# Molecular recognition of a Clostridium FeoA domain by a minibinder

The target was a FeoA domain protein from Clostridium.

Target sequence: MFANLSMNKLRKSKNMSESKNRLPVHKFGVNLTEIEVGKSAKVRELQGNTILIKMLKSMGIIPDTIIIKKSAILAEGPIVIEKGPMQFAVGYEMARNIIVDPI

Starting binder: EDFIFEAKSPNALYVKQNGIIPFYHKEDGKWYLEVYPTDGDDDDDFRIDIDKGVTVVSDSEEKIIEILLNILELLQ

This is the structural model for those sequences.
């Protein structure tokens, strides 16, 4: 079942000089951060570790899925995509691991 | 309150062991499911990495609950 976690026990990791746990990025195409806002793309490959892949699959973001990039916040903020009737705000590092084919 | 789900200790431990923390809430007439990885470095505190999270938003609570149940299925 789901956890009802106290917000007081959750902290955002903030890198003033801290190194992020960056996942490997493969250069077999463009990732979600690299397409223009307003463009459609087809998910080609999910990269990253098993946990990140499970998260994306659980939300229906899998290979051959068509998405539309709706917005992006400057300074590497969340990227909003649309998949069918659903909208997703994808964290920047997660978005770097979603390899797409621009349509 | 912003929390819609309540989980017993075993469920919280299961989520922690799988490295994913979901939040489910309603805001501004829409339903949100936020999912973040946790590094599991802290026994008493979870540290989330917002850059590695995903939030799904829908007008339909049923769809959000469906996605949440899919997460539980994949974690098993």

Every structure and effect on binding described here was predicted computationally; none was measured.

## The second helix

The first trial changed K to D at position 63, in the binder's second helix, where K63 had rested against target M86. Within the binder, this change increased predicted affinity, and it was carried forward. D63 only grazed M86, but the binder resettled, bringing V56 against target M59 and N70 against target S58. The gain may have come from this repositioning.

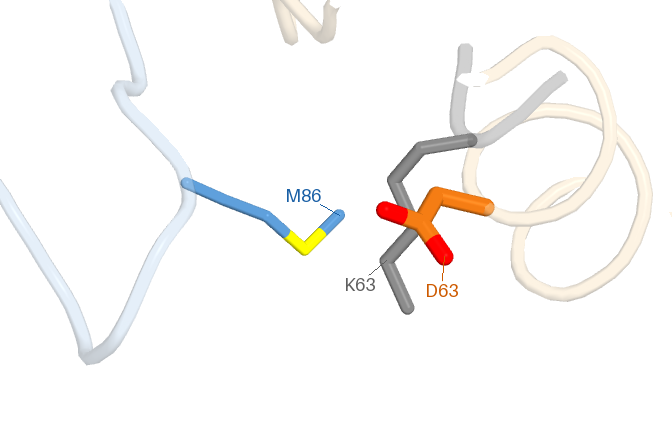
K to D at position 63 beside target M86, with the old side chain gray, the new one orange and target residues blue. Throughout, dashed lines are the polar contacts of just the one model drawn; only those that persist from model to model count as bonds in the text.

Further along, L to A at position 74 shortened a side chain that touched target K57 and S58. Placed in the best design so far, it left predicted binding about where it was and was not kept. A74 scarcely reached the target, but binder I71 met target M59 and binder L75 met target I51, perhaps offsetting the lost contacts.

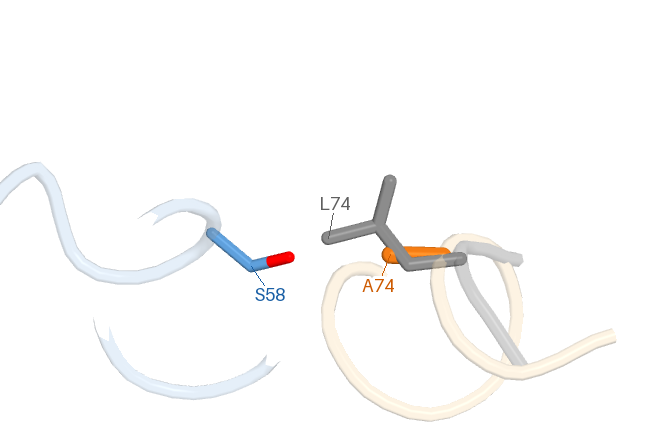
L to A at position 74 near target S58, with the old binder overlaid on the new pose.

I to N at position 67 replaced a helix residue lying against target M59 and M86. The effect on predicted binding was a large reduction. No reliable binding arrangement emerged, probably because a polar amide suited two greasy methionines poorly.

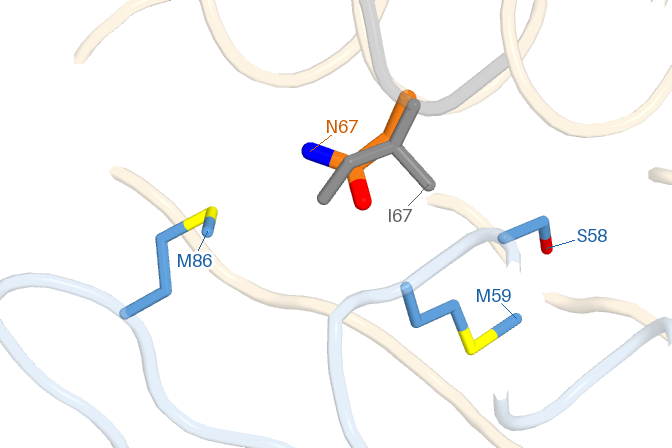
I to N at position 67, with target S58, M59 and M86.

## The loops and strands

P to M at position 10 altered a binder loop residue with no consistent target contact. Here the edit kept predicted binding steady and was set aside. M10 found no lasting partner either, although binder K52 settled against target E93.

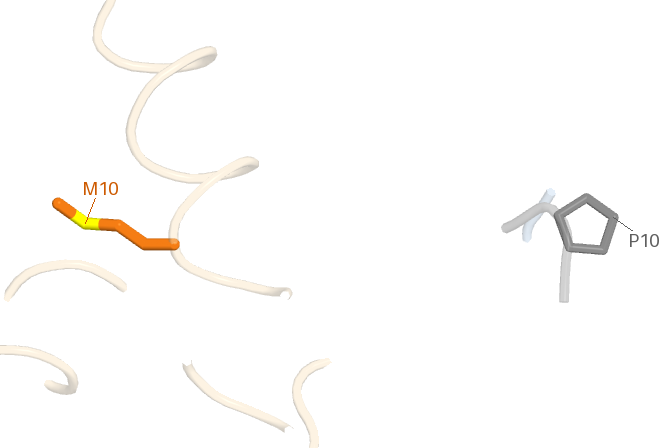
P to M at position 10, with the old binder overlaid on the new pose and no target residue close enough to draw.

V to E at position 54 changed the binder's fourth strand, where V54 nestled among target M59, F88, V90 and M94. Once the edit was made, the binder was expected to grip far more loosely. It could not be placed with confidence, likely because a polar, charged group was costly to bury in this hydrophobic pocket.

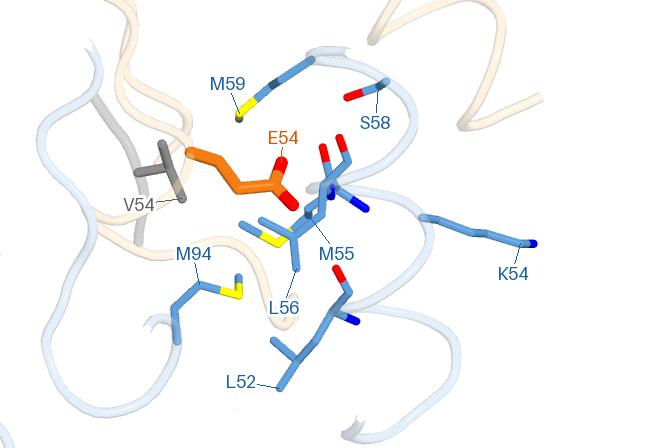
V to E at position 54, overlaid on the earlier pose, with target residues including M55, M59 and M94.

Next came T to Q at position 55, whose backbone hydrogen-bonded to that of target A89. Within the binder, the change decreased predicted affinity. Q55 kept the bond, so the contacts did not explain the loss; threonine's stronger preference for strands may have mattered.

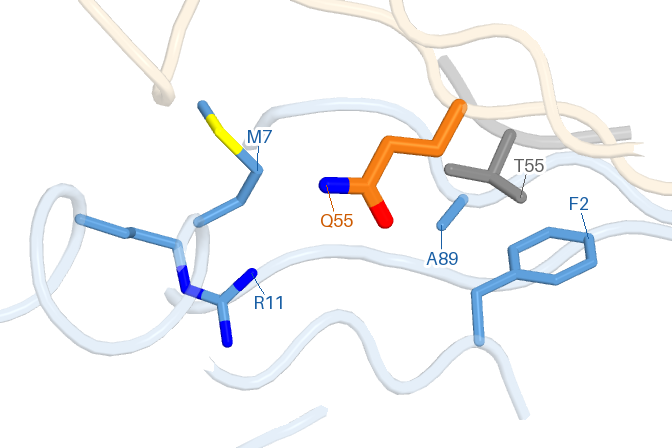
T to Q at position 55, with target F2, M7, R11 and A89.

K to E at position 52 reversed the charge of a binder loop residue that brushed target L52, M55, E93 and M94. Introduced into the best design so far, it shifted predicted binding very unfavorably. The modelled complex became uncertain, plausibly because the new carboxylate repelled target E93.

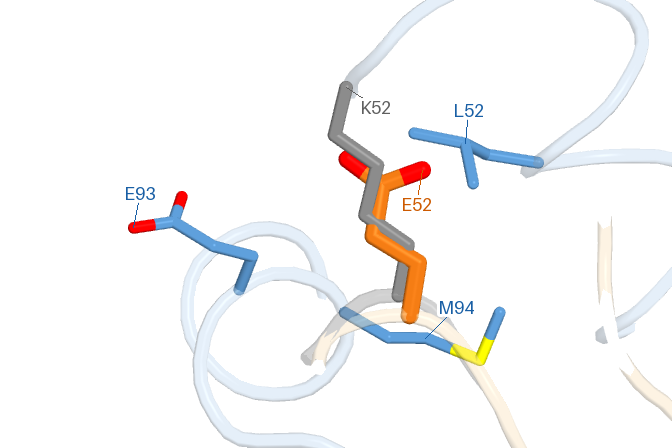
K to E at position 52, with target L52, E93 and M94.

P to V at position 10 revisited the loop residue that lacked a steady partner. The predicted effect was neutral, and proline stayed. Like methionine, valine made no regular contact, suggesting that this position lay outside the interface.

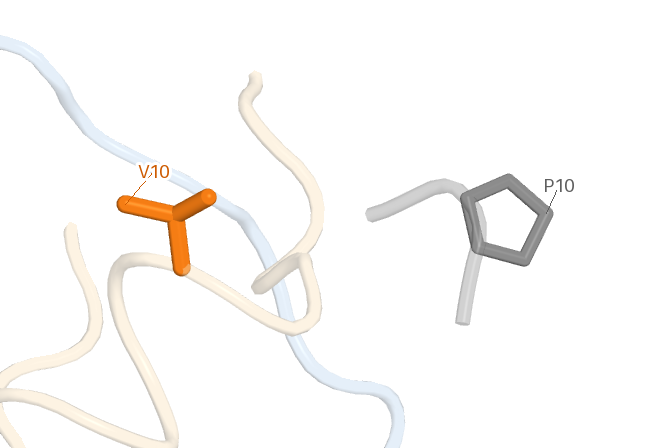
P to V at position 10, with the old binder overlaid on the new pose and no target residue within drawing range.

In the binder's second strand, V to I at position 35 enlarged a side chain touching target M55 and M59. Here the edit lowered predicted binding. I35 retained both partners, and binder K52 gained contact with target E93, leaving the loss unexplained. The extra carbon may have crowded a snug site.

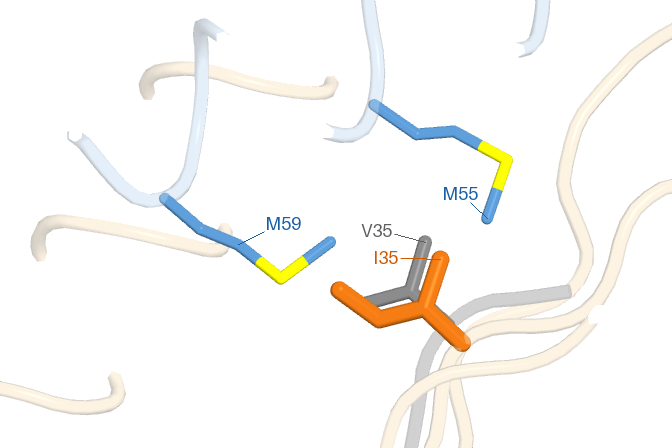
V to I at position 35, with target M55 and M59.

Its neighbor was changed next, Y to D at position 36, where the tyrosine only skimmed target L5 and M55. With this edit, the modelled grip was far looser. No dependable arrangement was found. Such faint contacts hardly explained the result, and the aromatic ring may instead have supported the binder's own fold.

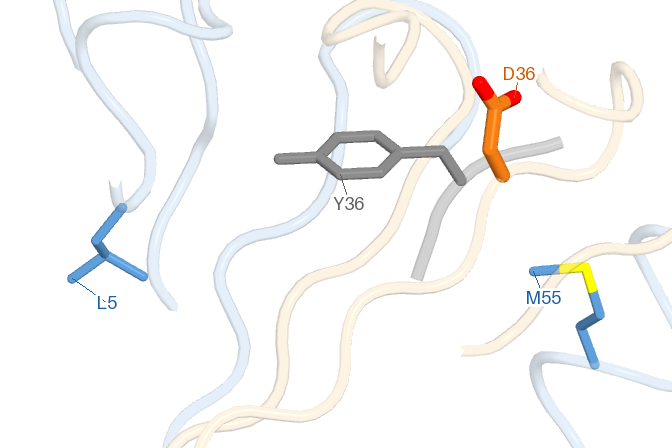
Y to D at position 36, with target L5 and M55.

## The helix facing target S58

N to L at position 70 replaced a residue of the binder's second helix that touched target S58. Within the binder, the change decreased predicted affinity. The variant's placement was uncertain, but the polar amide may have suited the serine better than a hydrophobic side chain did.

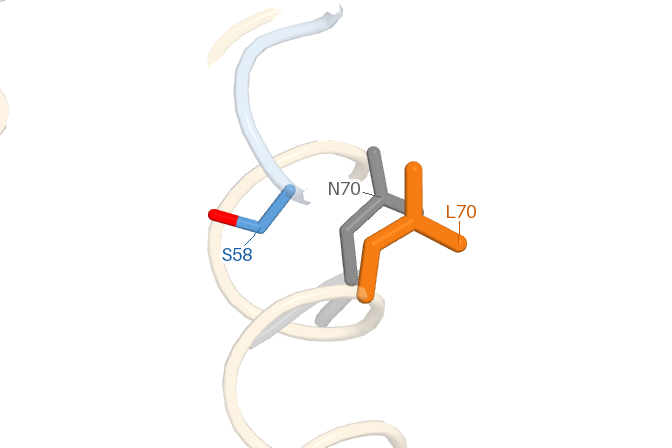
N to L at position 70, beside target S58.

I to L at position 71 reshaped another side chain resting on target S58. Added to the best design so far, it shifted predicted binding favorably and was kept. L71 still met S58, and binder I67 joined it there. Binder L74 now lay against target K54 and formed a backbone hydrogen bond to it, while the binder's V56 and I67 left target M59 and M86, respectively. Leucine's different branching and greater helix preference probably seated the helix better.

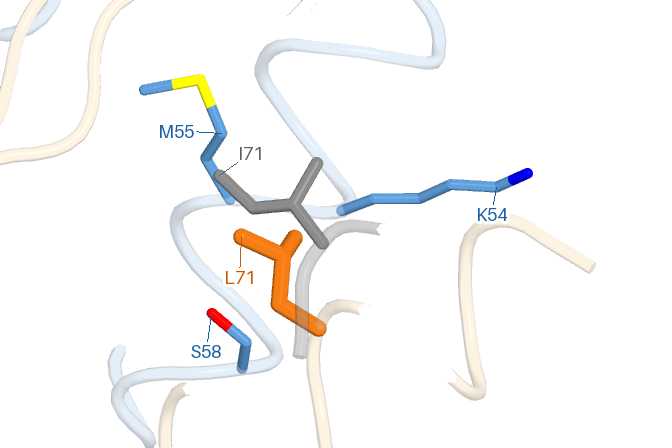
I to L at position 71, with target K54, M55 and S58.

## The pairing strand and the loop before it

V to I at position 56 enlarged a residue of the binder's fourth strand that touched target F88. The effect on predicted binding, judged against the best design so far, was a reduction. I56 also reached target M59, and binder I50 met target K14, but binder V54 lost target V90, and binder I67 and N70 lost target S58. The added bulk may have nudged its neighbors out of place.

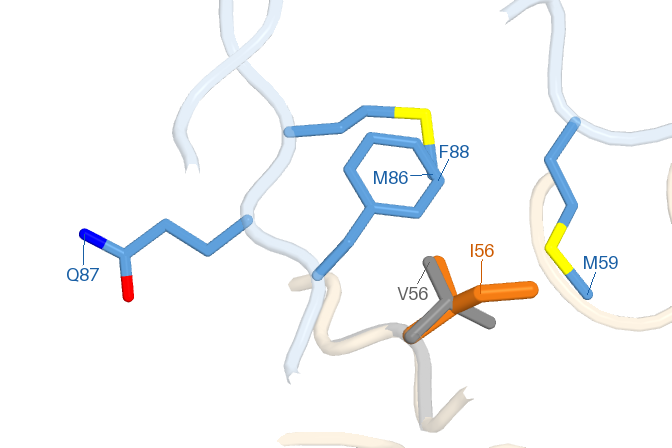
V to I at position 56, with the old binder overlaid on the new pose, near target M59, M86, Q87 and F88.

V to Q at position 54 returned to the valine enclosed by target M59, F88, V90 and M94. Here the edit sharply lowered predicted binding. As with glutamate, no trustworthy complex resulted. Since glutamine is uncharged, the pocket seemed to disfavor longer, polar side chains regardless of charge.

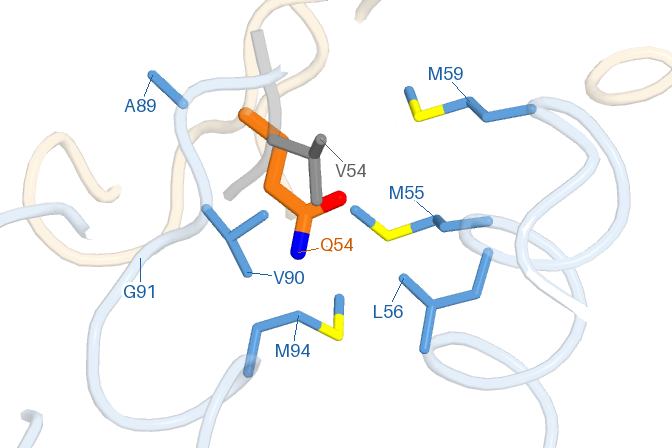
V to Q at position 54, overlaid on the earlier pose, with target residues including M59, V90 and M94.

V to T at position 57 altered a binder strand residue whose backbone paired with target Q87. Once it was made, the binder was expected to grip about as tightly as before, and valine was retained. T57 preserved the hydrogen bond, though contacts elsewhere rearranged. A similarly shaped side chain apparently sufficed where the backbone did the work.

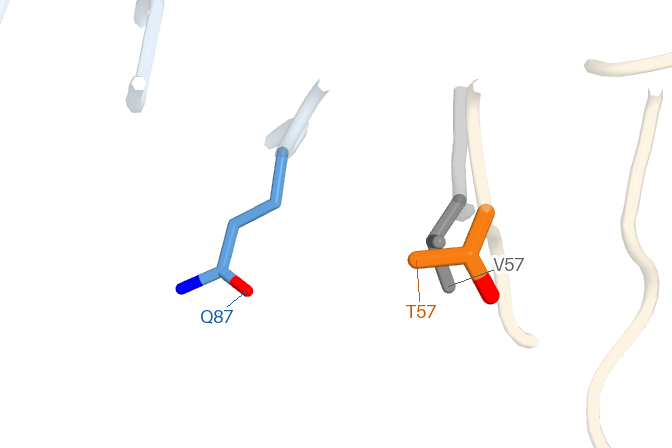
V to T at position 57, beside target Q87.

K to N at position 52 changed the binder loop residue that by then lay against target L52. Within the binder, this change increased predicted affinity, and it was adopted. N52 kept that contact, touched target E93 and hydrogen-bonded to the backbone of target M94. Binder I67 and N70 lost their contacts with target S58, and I67 also left M59. The short, neutral amide probably supplied a hydrogen bond without the repulsion inferred for glutamate.

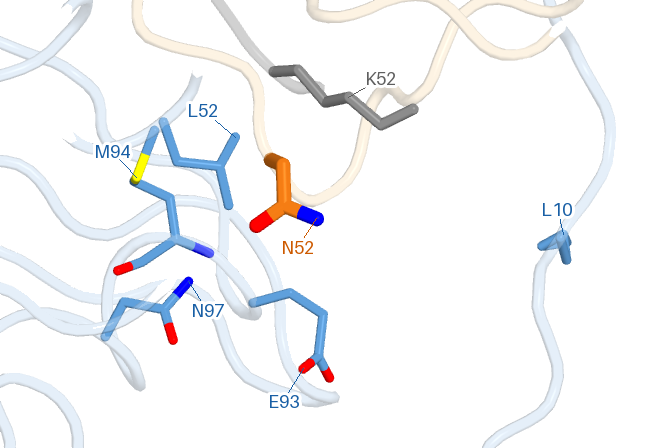
K to N at position 52, with target residues including L52, E93 and M94.

## The assembled interface

The best design overall combined K to D at position 63, I to L at position 71 and K to N at position 52. It was predicted to bind far better than the starting design, with a confidently modelled interface.

Final binder: EDFIFEAKSPNALYVKQNGIIPFYHKEDGKWYLEVYPTDGDDDDDFRIDIDNGVTVVSDSEEDIIEILLNLLELLQ

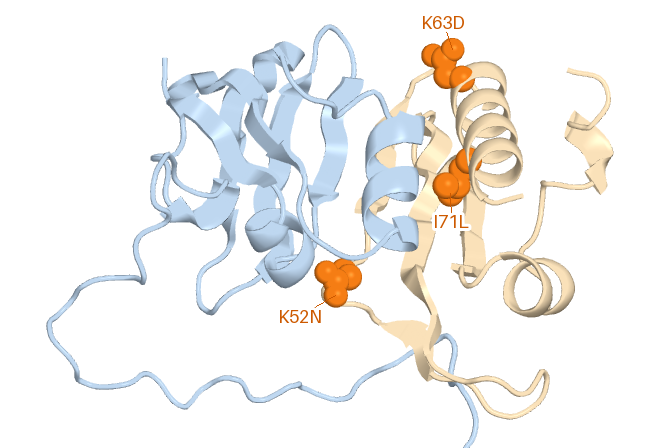
The final complex, with the target pale blue, the binder pale orange and the side chains that differ from the start as orange spheres.

## What the target favors

The predictions favor a binder strand paired with the target's backbone, with binder G53, T55 and V57 bonding to target G91, A89 and Q87, and binder D51 bonding to target Y92 through M94. Strand-forming side chains suit it: threonine at 55, and valine or threonine at 57.

They also favor compact hydrophobic groups, above all binder V54 in the pocket of target M59, F88, V90 and M94. Binder V35 covers target M55 and M59, and V56 covers F88; isoleucine is disfavored at both. Leucines at binder positions 71, 74 and 75 line the target helix from I51 to S58, although 74 tolerates alanine. Asparagine is preferred at binder position 52, and aspartate over lysine at 63.

The models argue against long polar side chains at binder position 54, a negative charge at 52, and replacing binder Y36 with aspartate, I67 with asparagine or N70 with leucine, even though those three make no steady target contact in the final complex.